# Reading a nanobody interface with the U11/U12 25 kDa protein

A loop aspartate, met by both a lysine and a tyrosine of the binder, marks this site on the U11/U12 small nuclear ribonucleoprotein 25 kDa protein. The site also includes strands bearing cysteine, valine and proline, and part of a helix. The binder is a 121-residue nanobody. All structures and binding effects here are computed rather than measured, and may be mistaken.

Target: MVVQDPLLCDLPIQVTLEEVNSQIALEYGQAMTVCVCKMDGEVMPVVVVQNATVLDLKKAIQRYVQLRQEREGGIQHISWSYVWRTYYLTFVGEKLTEDRKKLRDYGIRNRDEVSFIKKLRQK

Starting nanobody: QVQLVESGGGSVQAGGSLRLSCAASGVTDDIVSMGWFRQAPGKQREFVAAIMTKYGNTYYADSVKGRFTITRDNAKNTMYLQMDSLKPEDTAVYYCNAKAWATPPELEDYWGQGTQVTVSS

Predicted complex (target, then binder):
């Protein structure tokens, strides 16, 4: 039990194991980190497999936010369907519109930056 | 480890301009983003602006959009905040922030000591 580590002491064991597995996957080159940037200056270092799709990234973002909320003890009800209807993810000006397309096919590599941009309601 | 030193604060009349600087030293290759936060007396520290180091994307709080511009000089590891059309409500201590890799995927925040900005009516 890793009770002595402040980052781990209040987390469920399953959450702690998930974080360890992500670090191992990064060390062995099976995963990469995507820095997802929020409009308030927060940077979320989200871990995905090397051949992840846009959908995989969206799921990883949702999981990352869920884990942060559990650590902080708050309850914020986020409608992820609203989020994904309202925002694109973007990489260097390119919108990530194809959920089944791989991040690497957009040119996204380890430690690259992805941002949110609000969708236009124009026709 | 990253060290941050702010400069450029001072007093100015409403409508005036100031330029803040933040010089980074130490293990600067690990810096992912740099930014500015501010804290007015009796208030919580609030986000002002940020710039990502790899591609230069910028982010601004709504209260400063169109008036403040964040830039970075990669060669000097220095970030700047150009503050135009200053208002009395911009009065605060401004803190430089850097986010840098600790043990990936973990990021660590570093803070400067702050520089006072005072905007008079």

Numbering is sequential along each chain, without an antibody scheme. Every edit is made to the current lead, which is initially the starting nanobody and changes only when a variant improves on it.

## 1. Positions 54 and 99

Problem: Do K to S at position 54 and K to F at position 99 make predicted binding less effective?

Solution: Yes, far less. In the current lead, K54 in CDR2 forms a salt bridge with target D112, and K99 in CDR3 rests against target V43. The variant cannot be placed reliably. Losing the charge pair may contribute, but neither edit is isolated.

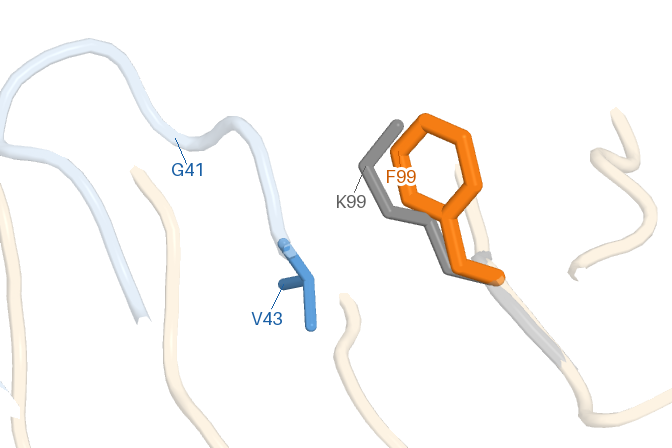
K to F at position 99 is overlaid on the earlier pose, with the old side chain gray, the new orange, and target G41 and V43 blue. Dashes in these pictures mark polar contacts in a single prediction; the discussion ignores those that don't recur across predictions.

## 2. Positions 54 and 99

Problem: Can K to D at position 54 and K to I at position 99 be regarded as beneficial for modelled engagement?

Solution: No, they are highly detrimental. No dependable pose emerges. Aspartate would put a negative charge beside target D112, suggesting repulsion, while isoleucine shortens the side chain that reaches target V43.

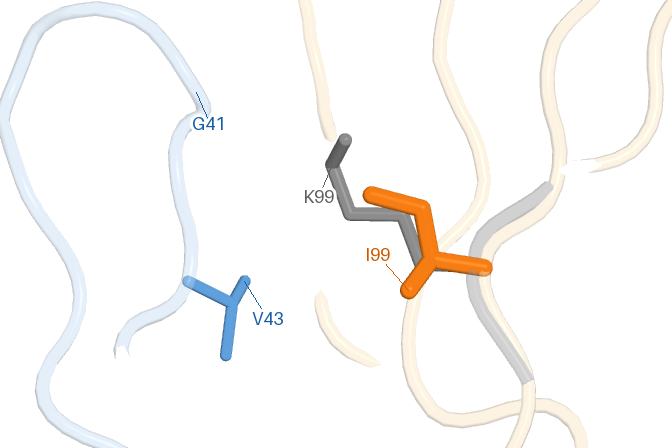
K to I at position 99 is overlaid on the earlier pose beside target G41 and V43.

## 3. Positions 99 and 107

Problem: Do K to T at position 99 and L to E at position 107 sacrifice predicted binding strength?

Solution: Yes, a great deal. Both original CDR3 residues lean on target V43, and L107 also covers target P45. The variant's placement is uncertain, but a short polar group and a carboxylate seem poorly suited to this nonpolar patch.

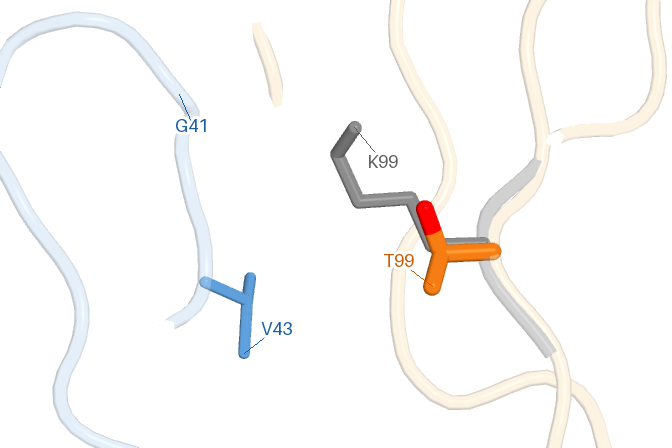
K to T at position 99 is overlaid on the earlier pose beside target G41 and V43.

## 4. Position 100

Problem: Going by predicted binding, would I regret ordering A to V at position 100?

Solution: Probably; it gets worse. A100 in CDR3 has no consistent contact with the target, and the variant has no reliable pose, so contacts do not explain the loss.

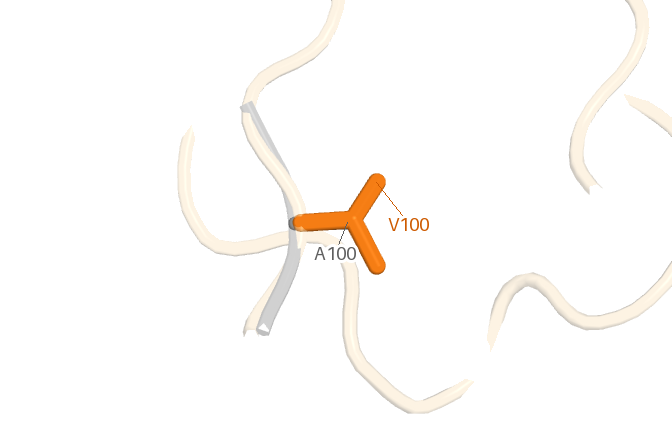
A to V at position 100 is overlaid on the earlier pose, with no target residue close enough to draw.

## 5. Positions 59 and 107

Problem: Do Y to F at position 59 and L to E at position 107 render the binder less effective?

Solution: Yes, it is predicted to be less effective, and its pose is uncertain. Y59 in CDR2 lies against target C37 and M39 and hydrogen-bonds to target S115. Phenylalanine lacks the hydroxyl, while glutamate brings charge toward target V43 and P45. Either could be costly.

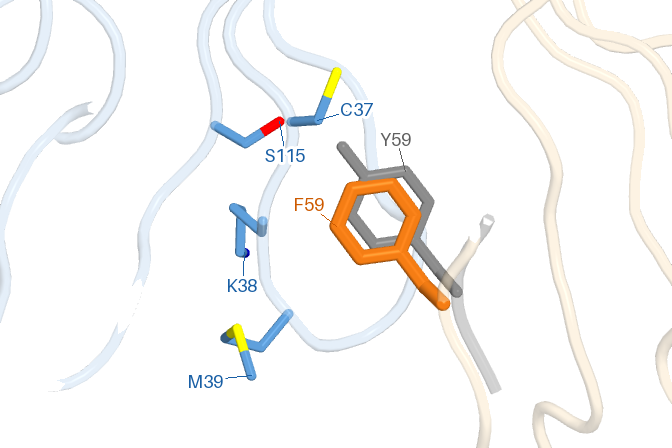
Y to F at position 59 appears with target C37, K38, M39 and S115.

## 6. Positions 53 and 104

Problem: Can T to L at position 53 and P to A at position 104 be considered beneficial for predicted engagement?

Solution: No, they are detrimental. Binder T53 only grazes target E113, and binder P104 brushes target Q23, L26 and R111. Such faint contacts explain little, and the variant has no trustworthy pose. Altered loop shape is one possibility.

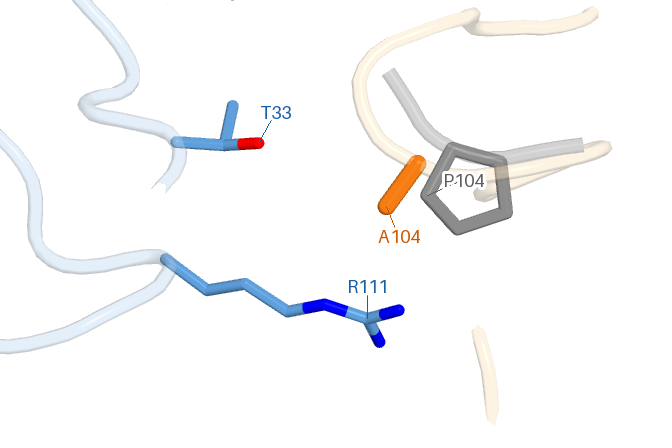
P to A at position 104 is overlaid on the earlier pose near target T33 and R111.

## 7. Positions 33 and 59

Problem: Do S to L at position 33 and Y to N at position 59 sacrifice binding strength?

Solution: No, predicted strength improves, and this becomes the current lead. L33 in CDR1 settles against target V43, which serine hardly reaches. N59 keeps target M39 but gives up C37 and S115. Elsewhere, binder V32, K54 and K99 gain packing against target C35, E113 and E42, respectively. These gains may outweigh the loss of the ring.

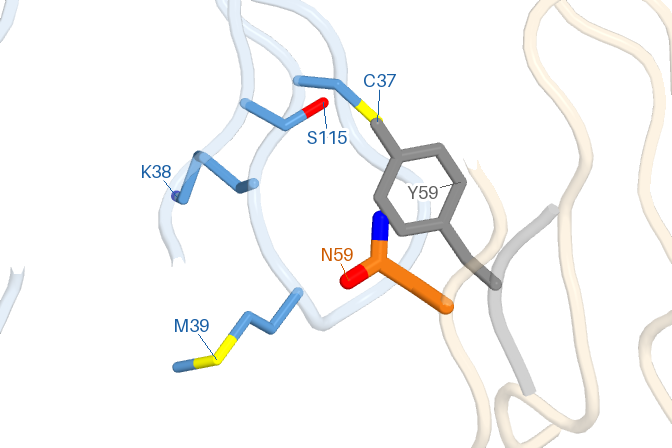
Y to N at position 59 appears with target C37, K38, M39 and S115.

## 8. Positions 32 and 59

Problem: Would I regret ordering V to N at position 32 with N to Y at position 59?

Solution: Probably; predicted binding gets much worse. The current lead's V32 touches target C35, and its N59 touches target M39. Without a reliable new pose, either added polarity at 32 or added bulk at 59 could be responsible.

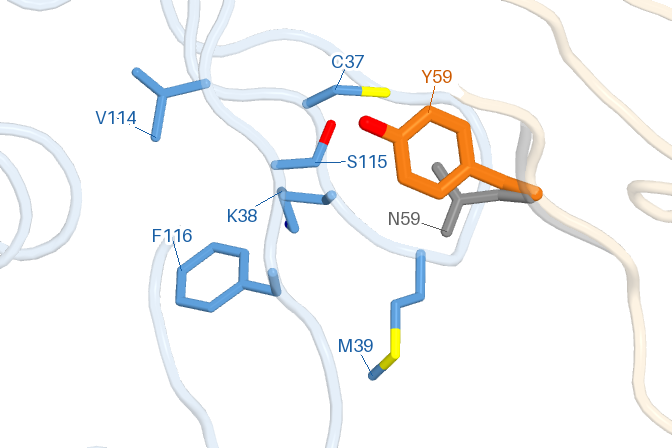
N to Y at position 59 is overlaid on the earlier pose among target residues including C37, M39 and S115.

## 9. Positions 99 and 107

Problem: Do K to D at position 99 and L to I at position 107 make modelled binding less effective?

Solution: Yes, far less, with no dependable pose. Binder K99 now forms a salt bridge with target E42, which aspartate would probably repel. Isoleucine stays nonpolar, but its branching may fit target V43 and P45 differently.

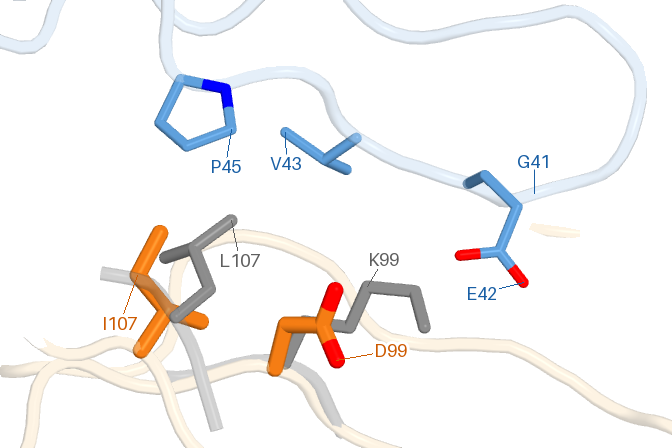
K to D at position 99 and L to I at position 107 are overlaid on the earlier pose near target E42, V43 and P45.

## 10. Positions 55 and 107

Problem: Are Y to F at position 55 and L to S at position 107 beneficial for predicted engagement?

Solution: No, they are strongly detrimental. Y55 in CDR2 nestles against target F91 and V92 and hydrogen-bonds to target D112. The new pose is unresolved, but removing that hydroxyl and leucine's cover of target V43 and P45 plausibly weakens both regions.

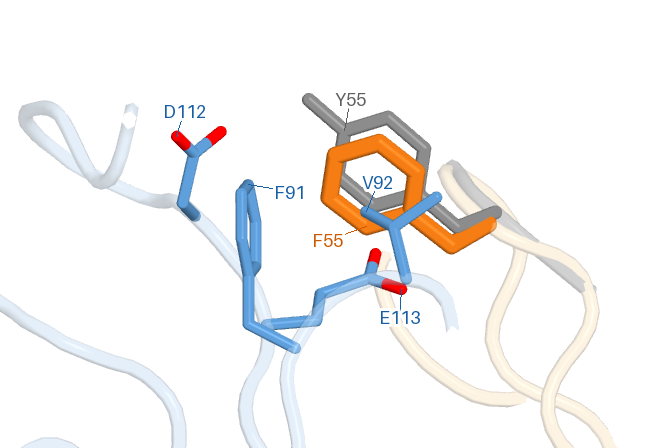
Y to F at position 55 is overlaid on the earlier pose near target F91, V92, D112 and E113.

## 11. Position 59

Problem: Does N to Y at position 59 sacrifice predicted binding strength?

Solution: Yes, severely. Asparagine rests on target M39, whereas the tyrosine variant cannot be placed reliably. The starting design accommodates Y59 and differs from this variant only at position 33, suggesting that binder L33 and Y59 are poorly compatible. This edit could also account for variant 8.

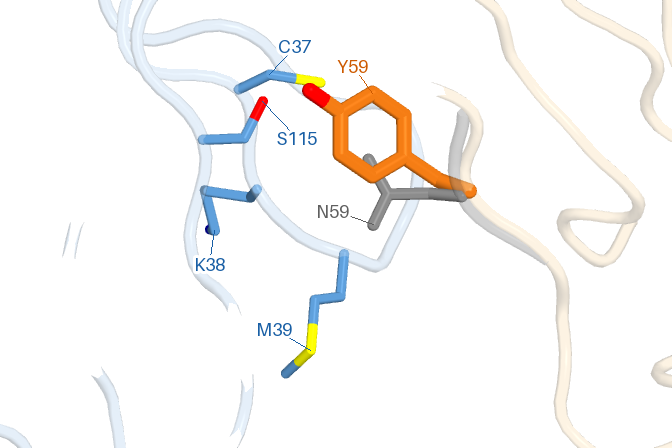
N to Y at position 59 is overlaid on the earlier pose near target C37, K38, M39 and S115.

## 12. Positions 32 and 105

Problem: Would I regret ordering V to N at position 32 with P to S at position 105?

Solution: No, predicted binding improves, and both edits carry forward. N32 trades packing against target C35 for a hydrogen bond to target E113. S105 trades target L26 and V47 for a hydrogen bond to Q23 on the target helix.

Binder N59, T103 and P104 gain backbone-mediated hydrogen bonds with target K38, R111 and T33, respectively. Binder L33 and K54 lose packing against target V43 and E113. The new polar contacts seem to more than compensate.

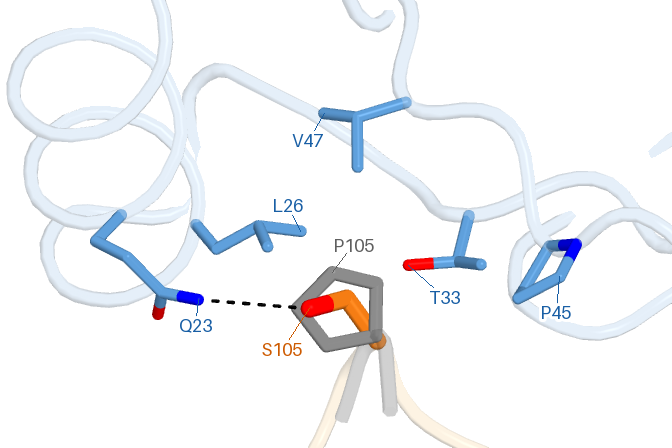
P to S at position 105 appears with target Q23, L26, T33, P45 and V47.

## 13. Positions 30 and 53

Problem: Do D to L at position 30 and T to S at position 53 render the binder less effective?

Solution: No; it is predicted to be about equally effective, and the current lead stands. Position 30 makes no lasting target contact, and position 53 only skims target E113 before and after, which probably explains the tolerance.

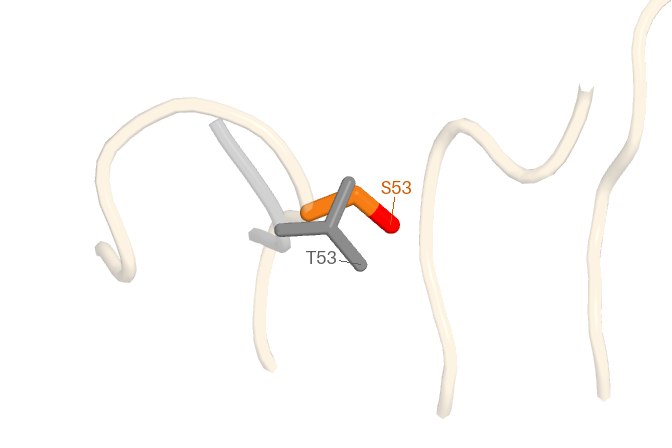
T to S at position 53 appears with no target residue close enough to draw.

## 14. Position 100

Problem: Can A to V at position 100 be regarded as beneficial for modelled engagement?

Solution: No, it is essentially inconsequential and is not kept. Neither residue steadily touches the target. The same edit hurts in variant 4, so its effect appears to depend on the surrounding sequence.

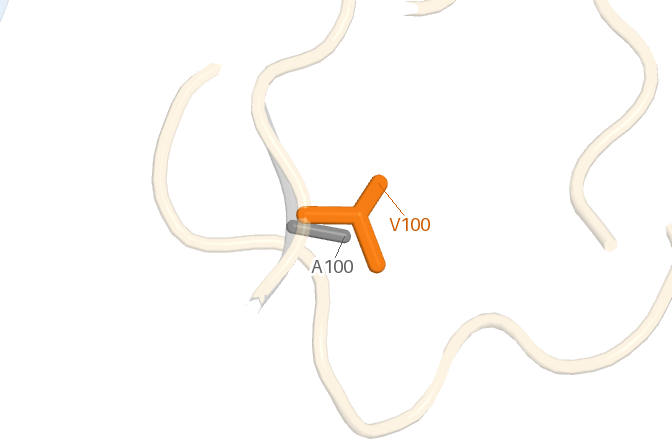
A to V at position 100 appears with no target residue close enough to draw.

## 15. Positions 55 and 101

Problem: Do Y to L at position 55 and W to V at position 101 sacrifice predicted binding strength?

Solution: Yes, heavily, and no credible pose remains. W101 in CDR3 spans target T33, C35, P45 and R111, while binder Y55 engages target F91, V92 and D112. Smaller aliphatic side chains probably cannot cover these surfaces, and leucine cannot supply tyrosine's hydrogen bond.

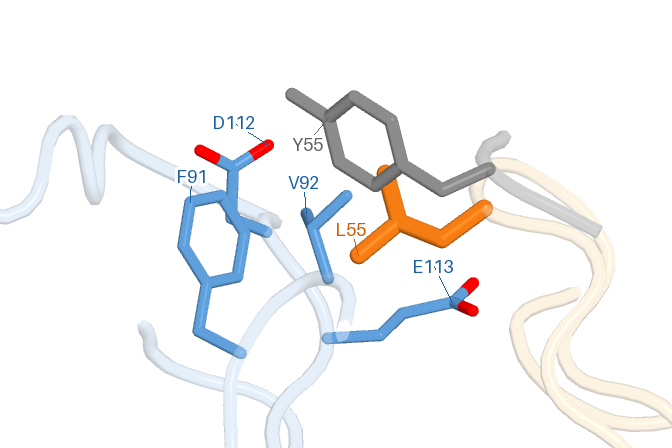
Y to L at position 55 appears with target F91, V92, D112 and E113.

## 16. Positions 103 and 104

Problem: Would I regret ordering T to V at position 103 with P to A at position 104?

Solution: Probably; computed binding gets worse. The backbone hydrogen bonds from binder T103 to target R111 and binder P104 to target T33 give way to glancing contacts. The original side chains may help hold CDR3 in a shape that permits those bonds.

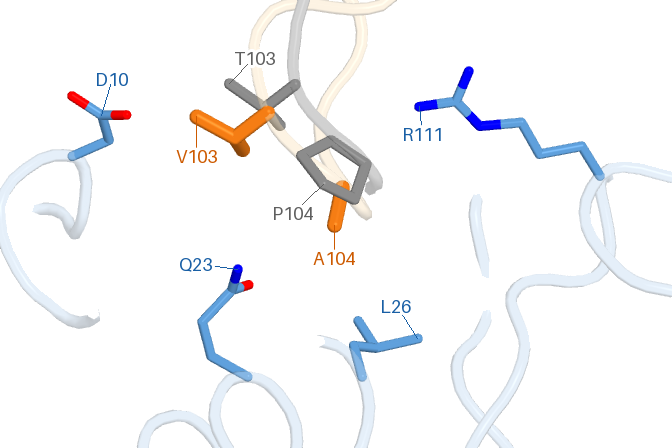
T to V at position 103 and P to A at position 104 appear with target D10, Q23, L26 and R111.

## 17. Position 33

Problem: Does L to S at position 33 make predicted binding less effective?

Solution: No, more effective, so serine returns in the current lead. L33 by now only brushes target C37 and V43, and S33 just grazes V43. Binder T103 also loses its hydrogen bond to target R111. The contacts do not explain this gain.

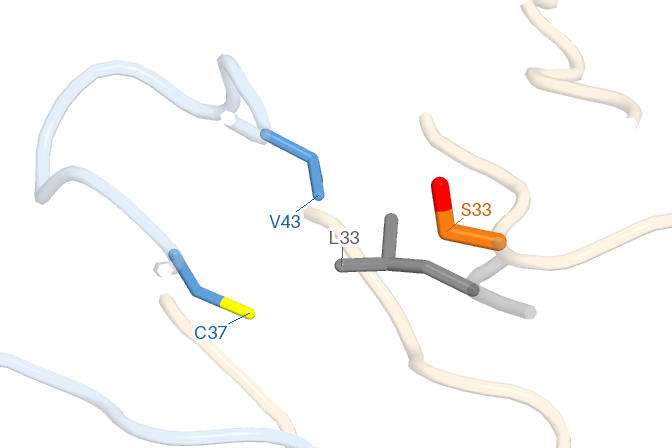
L to S at position 33 appears with target C37 and V43.

## 18. Positions 59 and 104

Problem: Can N to F at position 59 and P to R at position 104 be regarded as beneficial for predicted engagement?

Solution: Yes, together they are beneficial, and both are kept. F59 exchanges hydrogen bonds to the target backbone at K38 and M39 for packing against target C37 and S115. A ring may fit here again because binder L33 is gone.

R104 preserves the backbone hydrogen bond to target T33 and lies along target L26 and E27. Its long, positive side chain plausibly suits this nonpolar and acidic pair, though neither edit is tested alone.

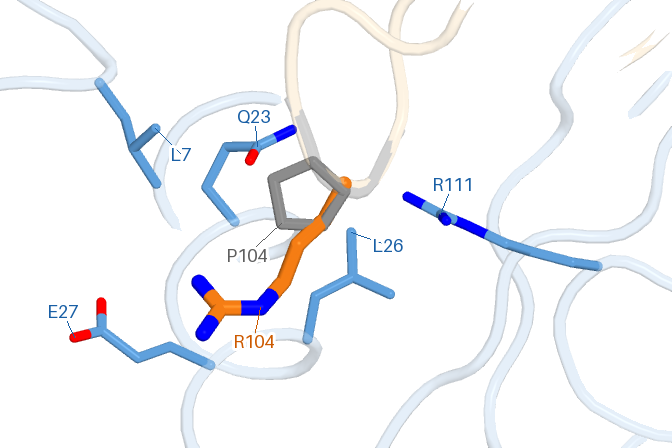
P to R at position 104 appears with target L7, Q23, L26, E27 and R111.

## What this target wants

Variant 18 is the best overall, with predicted binding far better than the start. It carries V to N at position 32, Y to F at position 59, P to R at position 104 and P to S at position 105.

Final nanobody: QVQLVESGGGSVQAGGSLRLSCAASGVTDDINSMGWFRQAPGKQREFVAAIMTKYGNTFYADSVKGRFTITRDNAKNTMYLQMDSLKPEDTAVYYCNAKAWATRSELEDYWGQGTQVTVSS

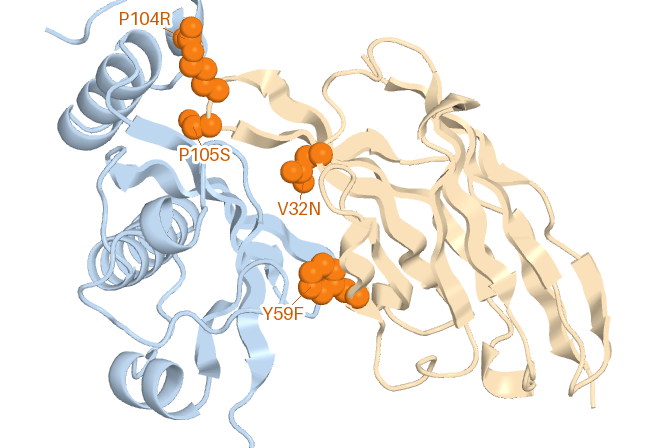
The final complex shows the target in pale blue, the binder in pale orange, and side chains that differ from the start as orange spheres.

The final interface is confidently modelled. Over the target's strands, the predictions favor broad nonpolar side chains: binder W101 on target C35 and P45, L107 on V43 and P45, and M52 and F59 on C37. Binder framework residue F47 covers target D40 and G41.

Around this core, they favor lysines at 54 and 99 for target D112 and E42, and tyrosine at 55 for target F91, V92 and D112. Toward the target helix, they favor a long, positive residue at 104 and a small hydrogen-bonding one at 105. In CDR1, polar N32 and small S33 are preferred in this setting.

The predictions argue against acidic residues at 54, 99 or 107, shrinking the aromatics at 55 and 101, and pairing L33 with Y59. Most of these lessons come from paired edits, so they are firmer for the combinations than for any single position.